Fitting a helical minibinder to an RsiG-like domain

A surface that mixes greasy side chains with charged ones poses an awkward problem: a binder must cover the hydrocarbon while leaving the charges a partner or access to water. Our target, an RsiG-like domain-containing protein from an Actinomycetes bacterium, offers such a surface, with leucines and valines set among arginines and acidic residues. The binder has 70 residues and three helices. Every structure and outcome here comes from computation, and none from an experiment.

Target: MPAPDGEAMTGVARFSRTRQVLEPAFLEGISDLSLEEVRRRRAMALAEREFLSFLRRLVQVRRDALTAESQRRATGSAPPPLLEELQRVLSQGPPRARVRGEAVRVVLPAEDVEEAERRADEMVGRLIVDDPRALEDEHLAEAIEVLARGEREVSGDRSAVMRVHDSLQDELKHRYREDPSRALS

Starting design: MAEELIELIRRFNPRAMDPRLVPVSLEALRLLRAASGGASPELDRAIDEAVAALSRRYEEVQREEREARQ

Here is the predicted structure of the unmutated complex.
């Protein structure tokens, strides 16, 4: 009985989606996969891309908050912290039109939000971002740099996931051109 | 400066916002609340009101999605 494998899969499954989507095996033999399997893998890549987009924004918001404190120390006064970020986020327009054939979630699942918050906390903890005035200059600068590195890593992962999604999407478009009845749902 | 933020926060419409942006908006507001440090009670109230409105909106959207799947 493979109970040890099952337990390992449970513990790894939540953060391993990025790893699973990015492994070369995810795209190997794509032309031999069933249509259903190609659709399933595309949905997984899309979900991962949306998760990484959220995580990137969360890290950027935290970085901007710490940067505002750094600017306050340098100038003796602070620009409004996060003003431009709040303007961007709060003034976003109506939802985009749906793309036919894709399931686009209105909101991230709660478990994805929780996972993103956990990963951001591992970069720079919530207690630090909530009270940056308690940090000495060197530690504040380091926290900003940690978030900057994390943001670059998330952006790289998101770009790689996007390429995987695009490969799966191209395969689906190829199959639909050859037999349009396959796009019935 | 605080006045600009208060006006921005009080003018937005949570029901017009793309619901996918609510969690990051809540994080931004939470961090702004912490950065205020109590220095502007009017700003703090505006933030608290916005957080409450966004949280309610998000719960409604999540409920509606669950009901639509049944």
């Amino acid at each position: 009985m493979p109970a040890p494998d099952g337990e390992a899969m449970t513990g790894v499954a939540r953060f391993s989606r990025t790893r699973q989507v990015l492994e070369p095996a995810f795209l190997e033999g794509i032309s031999d996969l069933s249509l259903e399997e190609v659709r399933r893998r595309r949905a997984m890549a899309l979900a991962e891309r949306e998760f990484l987009s959220f995580l990137r924004r969360l890290v950027q918001v935290r970085r901007d908050a710490l940067t505002a404190e750094s600017q306050r120390r340098a100038t003796g006064s602070a620009p409004p912290p996060l003003l431009e970020e709040l303007q961007r986020v709060l003034s976003q327009g109506p939802p985009r039109a749906r793309v036919r054939g894709e399931a686009v979630r209105v909101v991230l699942p709660a478990e994805d939000v929780e996972e993103a918050e956990r990963r951001a906390d591992e970069m720079v903890g919530r207690l630090i971002v909530d009270d940056p005035r308690a940090l000495e200059d060197e530690h504040l600068a380091e926290a900003i740099e940690v978030l900057a590195r994390g943001e670059r890593e998330v952006s790289g992962d998101r770009s790689a996931v996007m390429r995987v999604h695009d490969s799966l999407q191209d395969e689906l478009k190829h199959r639909y051109r050859e037999d349009p009845s396959r796009a019935l749902s | 400066m605080a006045e600009e933020l208060i006006e921005l926060i009080r003018r937005f419409n949570p029901r017009a916002m793309d619901p996918r942006l609510v969690p990051v908006s809540l994080e931004a507001l939470r961090l702004l609340r912490a950065a205020s440090g109590g220095a502007s009670p009017e700003l703090d109230r505006a933030i608290d009101e916005a957080v409450a409105a966004l949280s309610r909106r998000y719960e409604e959207v999540q409920r509606e999605e669950r009901e639509a799947r049944q």

Each variant mutates the running best, initially the starting design, and is compared with it.

Problem. What happens with V24I in the binder's second helix and E65D in its third?

Solution. The variant is predicted to bind much more tightly and becomes the running best. Binder Val24 lay against target Arg57 and Val61; Ile24, a carbon larger, also reaches Leu58. Binder Glu65 only grazed target Val106 and Val107, and Asp65 makes no lasting contact. Nearby, binder Tyr58 lets go of the target while binder Gln62 hydrogen-bonds to the backbone of target Ala110. Fuller hydrophobic contact at position 24 is a plausible cause, but the mutations arrive together, and both are carried forward.

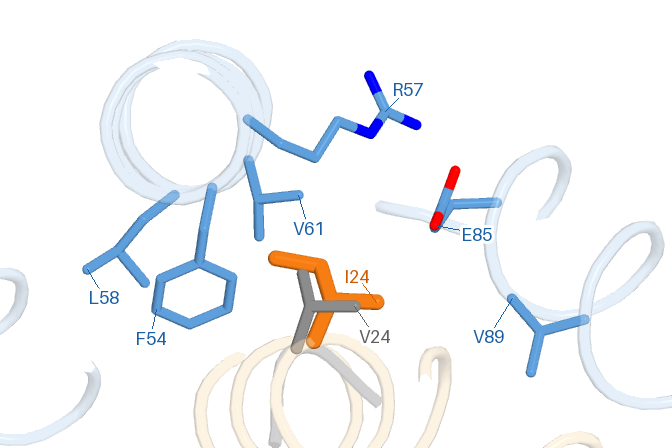
V24I near target Arg57, Leu58 and Val61, with the old side chain gray, the new one orange and target residues blue. Here and below, any dashes link polar atoms that lie close in one sampled model; the description keeps to bonds found in a majority of the models.

Problem. How does the binder fare with L5T in the first helix and R30I in the second?

Solution. Computed binding goes down sharply, and the binder can no longer be placed reliably. Binder Leu5 rested on target Pro80 and Leu83, which a small, polar threonine would probably cover poorly. Binder Arg30 had no consistent partner, though its replacement may also matter.

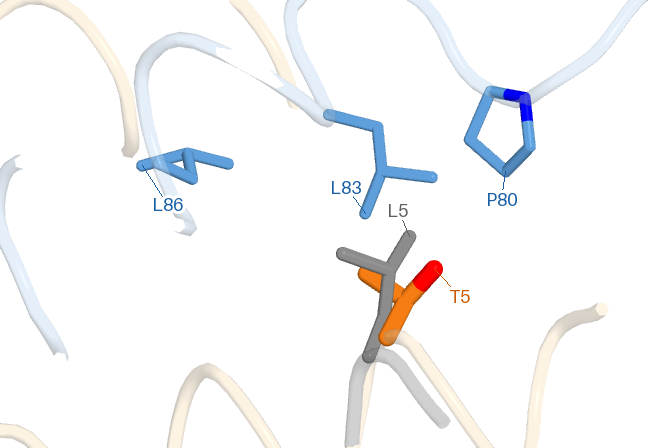
L5T, laid onto the earlier design's pose, with target Pro80, Leu83 and Leu86.

Problem. What follows from M1D at the binder's amino terminus and L31A in its second helix?

Solution. The pair is expected to hurt badly. Binder Leu31 nestled among target Val61, Arg62, Ala65, Leu82 and Val129, whereas Ala31 only brushes Val61 and Ala65, presumably leaving a hollow. Binder Asp1 also gives up methionine's contact with target Pro80.

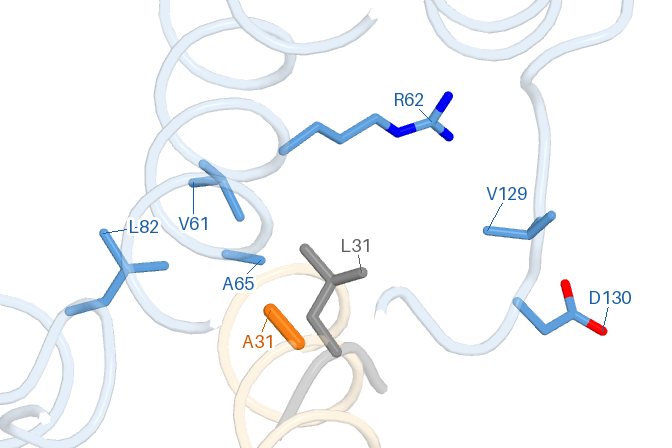
L31A among target Val61, Arg62, Ala65, Leu82 and Val129.

Problem. What do E27Y and L29M, both in the second helix, do?

Solution. They are predicted to impair binding severely. Binder Glu27 lay along target Leu58 and formed a salt bridge with Arg62, while binder Leu29 touched target Leu86. Tyrosine brings a bulky ring and methionine a different shape, but with no trustworthy pose we cannot tell which is disruptive.

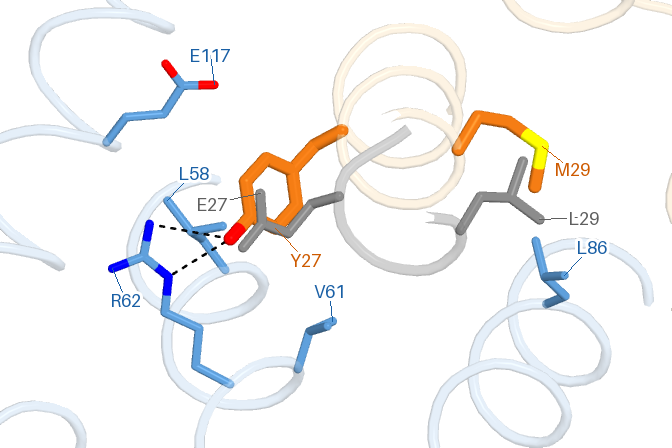
E27Y and L29M with target Leu58, Arg62 and Leu86.

Problem. What about M1F together with L8V in the first helix?

Solution. This variant is expected to be a weaker binder. Binder Leu8 spanned target Gln87 and Leu90; the shorter Val8 keeps only Gln87. Binder Phe1 meets target Ala78 instead of Pro80, and binder Ile24 trades target Val61 for Val89. Lost reach at position 8 may contribute.

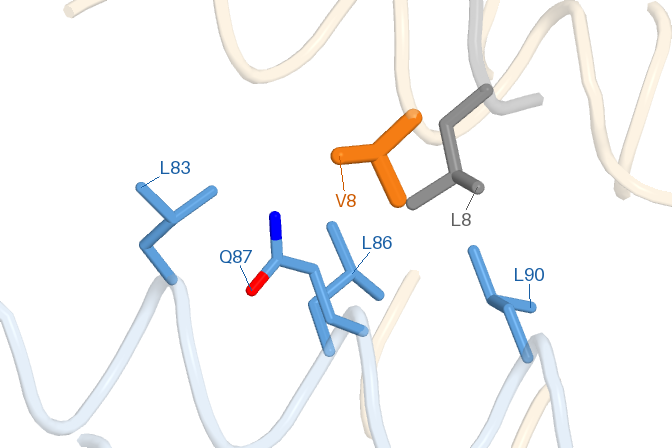
L8V beside target Leu86, Gln87 and Leu90.

Problem. Suppose we make A16E, in the loop after the first helix, and L29N. What then?

Solution. The design is predicted to bind far more weakly, with its position on the target uncertain. Binder Ala16 merely skimmed target Gly93 and Pro94, and binder Leu29 met target Leu86. Asparagine is a poor partner for leucine and a poor helix former, though the new loop charge could share the blame.

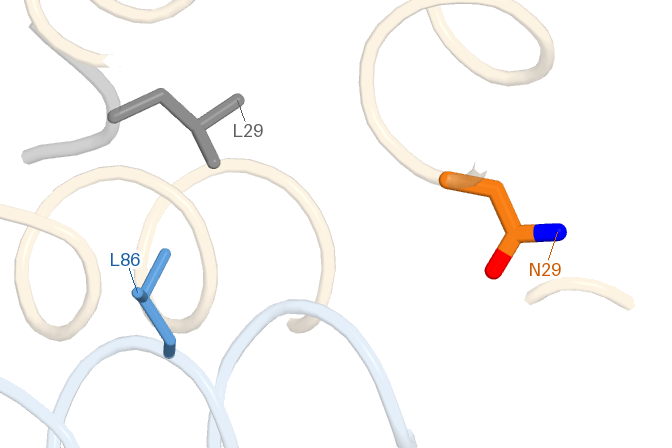
L29N, laid onto the earlier design's pose, next to target Leu86.

Problem. Where do M1I and I24W take us?

Solution. Computed binding falls steeply, and no dependable arrangement emerges. Binder Met1 touched target Pro80, and binder Ile24 fitted against target Arg57, Leu58 and Val61. Tryptophan's rigid double ring may be too large for that spot.

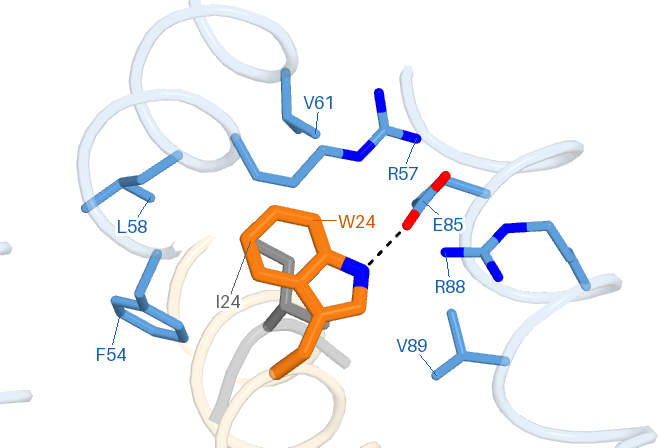
I24W with target Phe54, Arg57, Leu58 and Val61.

Problem. What is the effect of D18I, just before the second helix, with L29F?

Solution. Together they are expected to hurt a great deal. Binder Asp18 grazed target Gln92, whereas Ile18 leans on Pro95. Binder Phe29 keeps target Leu86 and adds Leu90, although binder Ala28 loses Leu86. These contacts do not explain the drop. Aspartate often caps the start of a helix, which isoleucine cannot do, so the cost might lie within the binder.

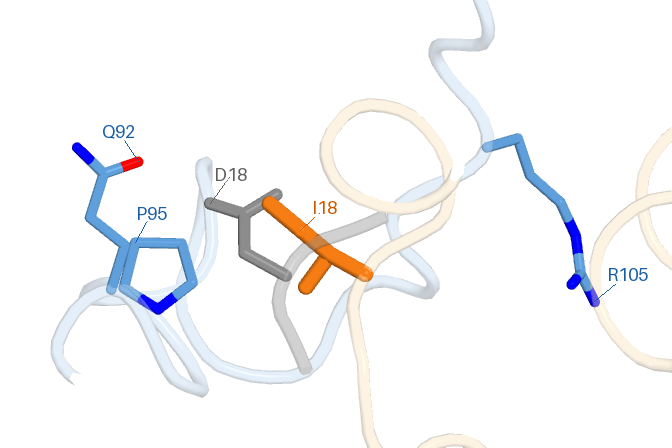
D18I near target Gln92, Pro95 and Arg105.

Problem. How do L31K and V61F, the latter in the binder's third helix, turn out?

Solution. The result is expected to be a much weaker binder, and its docking is unresolved. Lysine would put a positive charge into binder Leu31's largely hydrophobic pocket, beside target Arg62. Phenylalanine would add bulk where binder Val61 met target Val107. Either could be costly.

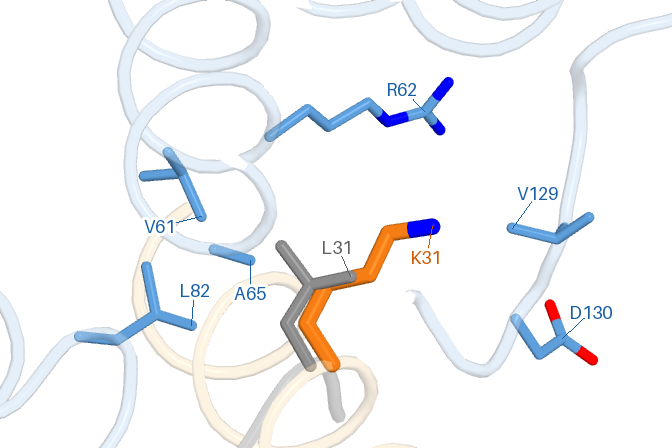
L31K with target Val61, Arg62, Ala65 and Leu82.

Problem. What comes of M1Y and I24M?

Solution. The variant is predicted to bind more weakly. Binder Tyr1 retains target Pro80, and binder Met24 adds target Phe54 to isoleucine's partners. Elsewhere, binder Leu32 leaves target Leu86 and binder Gln62 loses its hydrogen bond to target Ala110. Flexible methionine may position the helix less well than a branched side chain, even while touching more.

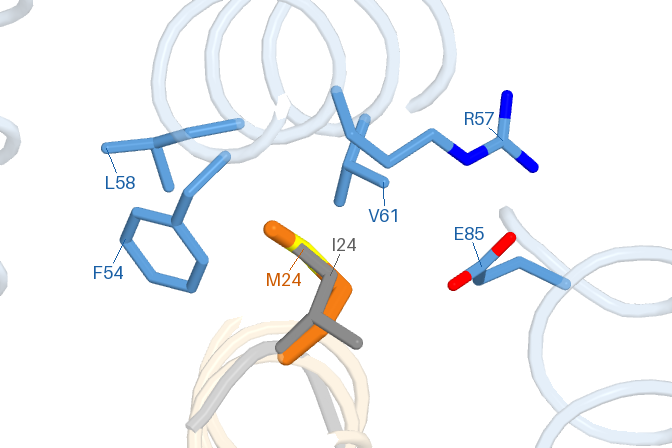
I24M against target Phe54, Arg57, Leu58 and Val61.

Problem. What should we expect from E27R and L32F in the second helix?

Solution. These are predicted to impair binding greatly. Binder Arg27 stays on target Leu58 and pairs with Glu117, but now faces the like charge of Arg62, glutamate's former partner. Binder Phe32 keeps target Leu86 and adds Leu82, while binder Ala28 and Leu31 slip off target Leu86 and Ala65, respectively. Repulsion and crowding are both plausible.

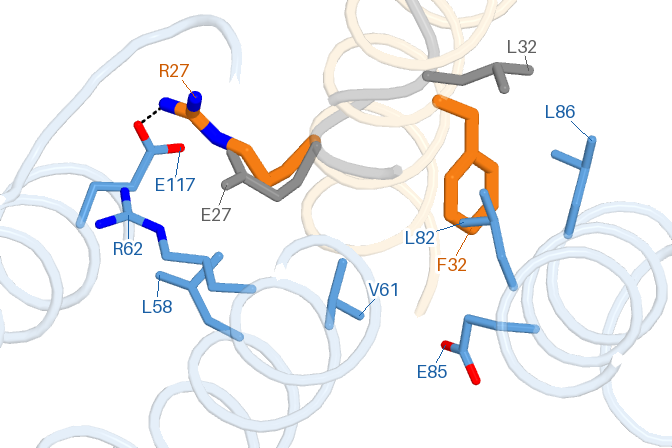
E27R and L32F with target Arg62, Leu82, Leu86 and Glu117.

Problem. How does the design respond to L8M and I24L?

Solution. Computed binding is about the same, and the running best stays. Binder Met8 reaches target Gln87 and Leu90 as leucine did. Binder Leu24 holds target Arg57 and Leu58, exchanging Val61 for Phe54. Both positions seem to accept these similarly sized substitutes.

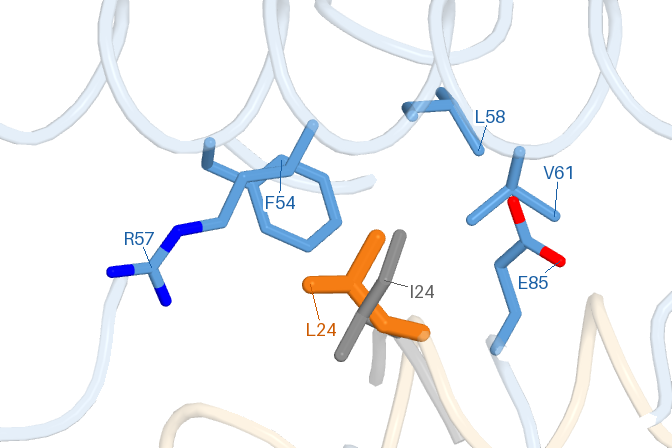
I24L alongside target Phe54, Arg57, Leu58 and Val61.

Problem. What happens when A16I is paired with L31F?

Solution. Computed binding goes down a long way. Binder Ile16 settles on target Pro94, which alanine only skimmed. Binder Phe31 keeps most of leucine's neighbors but loses target Val61. Since alanine and lysine here also accompanied large losses, the pocket probably favors leucine's shape as well as its hydrophobicity.

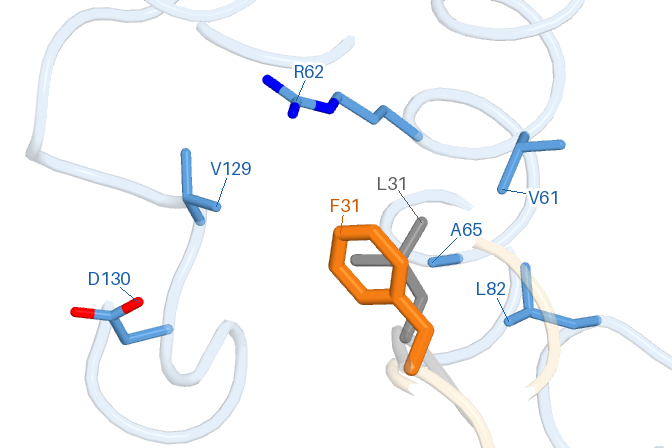
L31F among target Val61, Arg62, Ala65, Leu82 and Val129.

Problem. And what of M1I with L29I?

Solution. This design is predicted to bind much more weakly. Binder Ile1 still touches target Pro80 and binder Ile29 still touches target Leu86, although binder Leu31 loses target Ala65. Such small shifts leave the size of the loss unexplained.

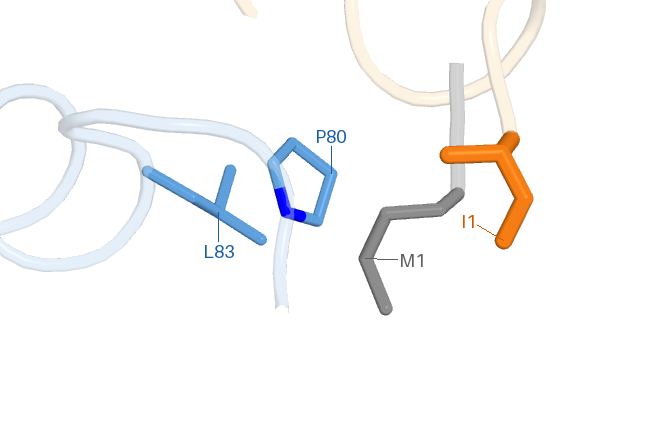
M1I beside target Pro80 and Leu83.

Problem. What results from E27A and L32Q?

Solution. Predicted binding is essentially unchanged, so neither is kept. Binder Ala27 forfeits the salt bridge to target Arg62 and hardly reaches Leu58. Binder Gln32 lies on target Leu86 as leucine did, and binder Glu4 gains a hydrogen bond to target Gln87. Unless compensation hides its value, the bridge is dispensable, suggesting that any harm from tyrosine or arginine at position 27 comes from added bulk or charge.

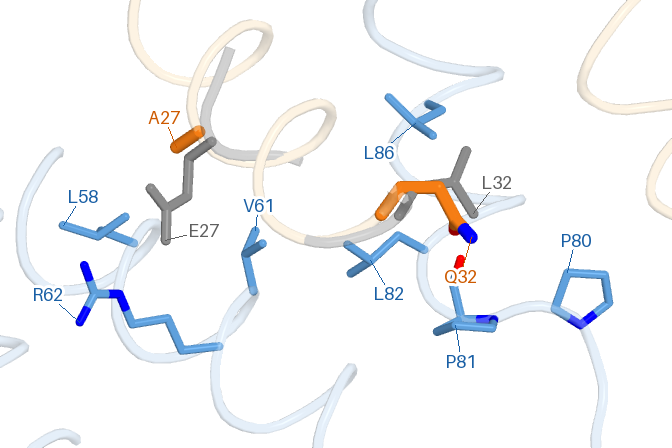
L32Q and E27A with target Leu58, Arg62, Leu82 and Leu86.

Problem. What do M17I and D18N, in the loop before the second helix, do?

Solution. They are predicted to improve binding, and both enter the running best. Their own contacts stay faint: binder Ile17 brushes target Val89 but no longer Leu90, and binder Asn18 shifts from target Gln92 to Pro94 and Pro95. Elsewhere, binder Arg20 gains a salt bridge to target Glu50 and a hydrogen bond to the backbone of Arg105, and binder Arg30 pairs with target Asp130, while binder Ala28 and Leu29 leave target Leu86. The loop may reseat the helix, with asparagine still able to cap it.

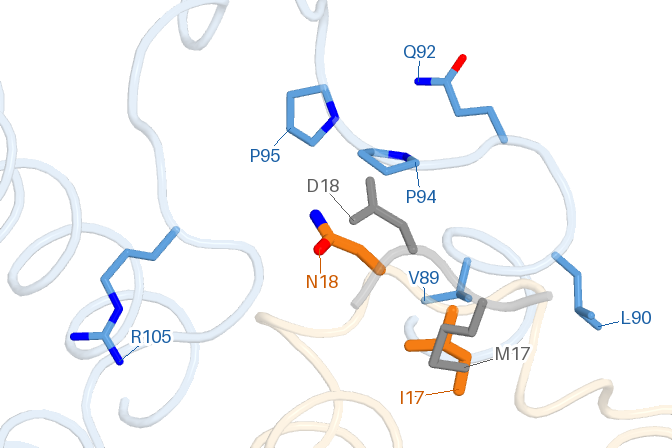
D18N and M17I near target Val89, Leu90, Gln92, Pro94 and Pro95.

This last variant is the overall best. Carrying M17I, D18N, V24I and E65D, it has a confidently modelled interface and is predicted to bind much more tightly than the starting design.

Final design: MAEELIELIRRFNPRAINPRLVPISLEALRLLRAASGGASPELDRAIDEAVAALSRRYEEVQREDREARQ

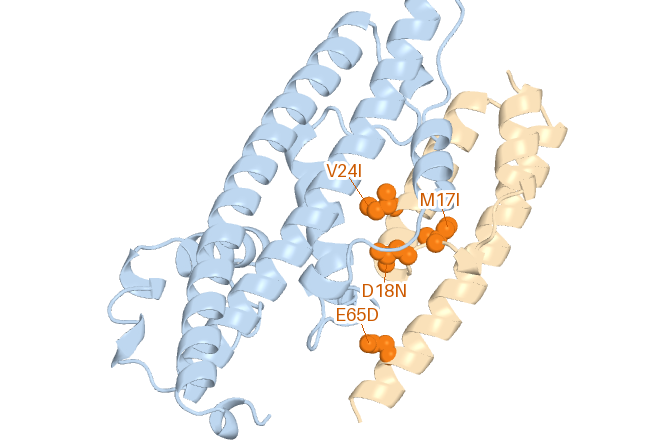
The final complex, with the target pale blue, the binder pale orange and side chains that differ from the start as orange spheres.

What does this target want? Because mutations always came in pairs, the answer is an inference. The predictions favor medium aliphatic side chains on the binder's second helix: isoleucine or leucine at 24, against target Phe54, Arg57 and Leu58, and leucine at 31, against target Val61, Arg62 and Ala65. On the first helix they favor leucine at 5, for target Leu83, and leucine or methionine at 8, near target Gln87. Binder Tyr58 and Val61 add hydrophobic cover for target Val107.

Around these, the favored model pairs binder Arg20, Arg30 and Asp65 with target Glu50, Asp130 and Arg105, respectively, and has a polar residue at binder position 18. Binder positions 27 and 32 appear to tolerate alanine and glutamine, at least together.

The predictions argue against aromatic rings at binder positions 24, 27, 31 and 32, new positive charge beside target Arg62, and shrinking the leucines at 5, 8 and 31. They also favor leaving binder Met1, Ala16 and Leu29 alone, since every variant replacing one of them fares worse, even those that add contacts.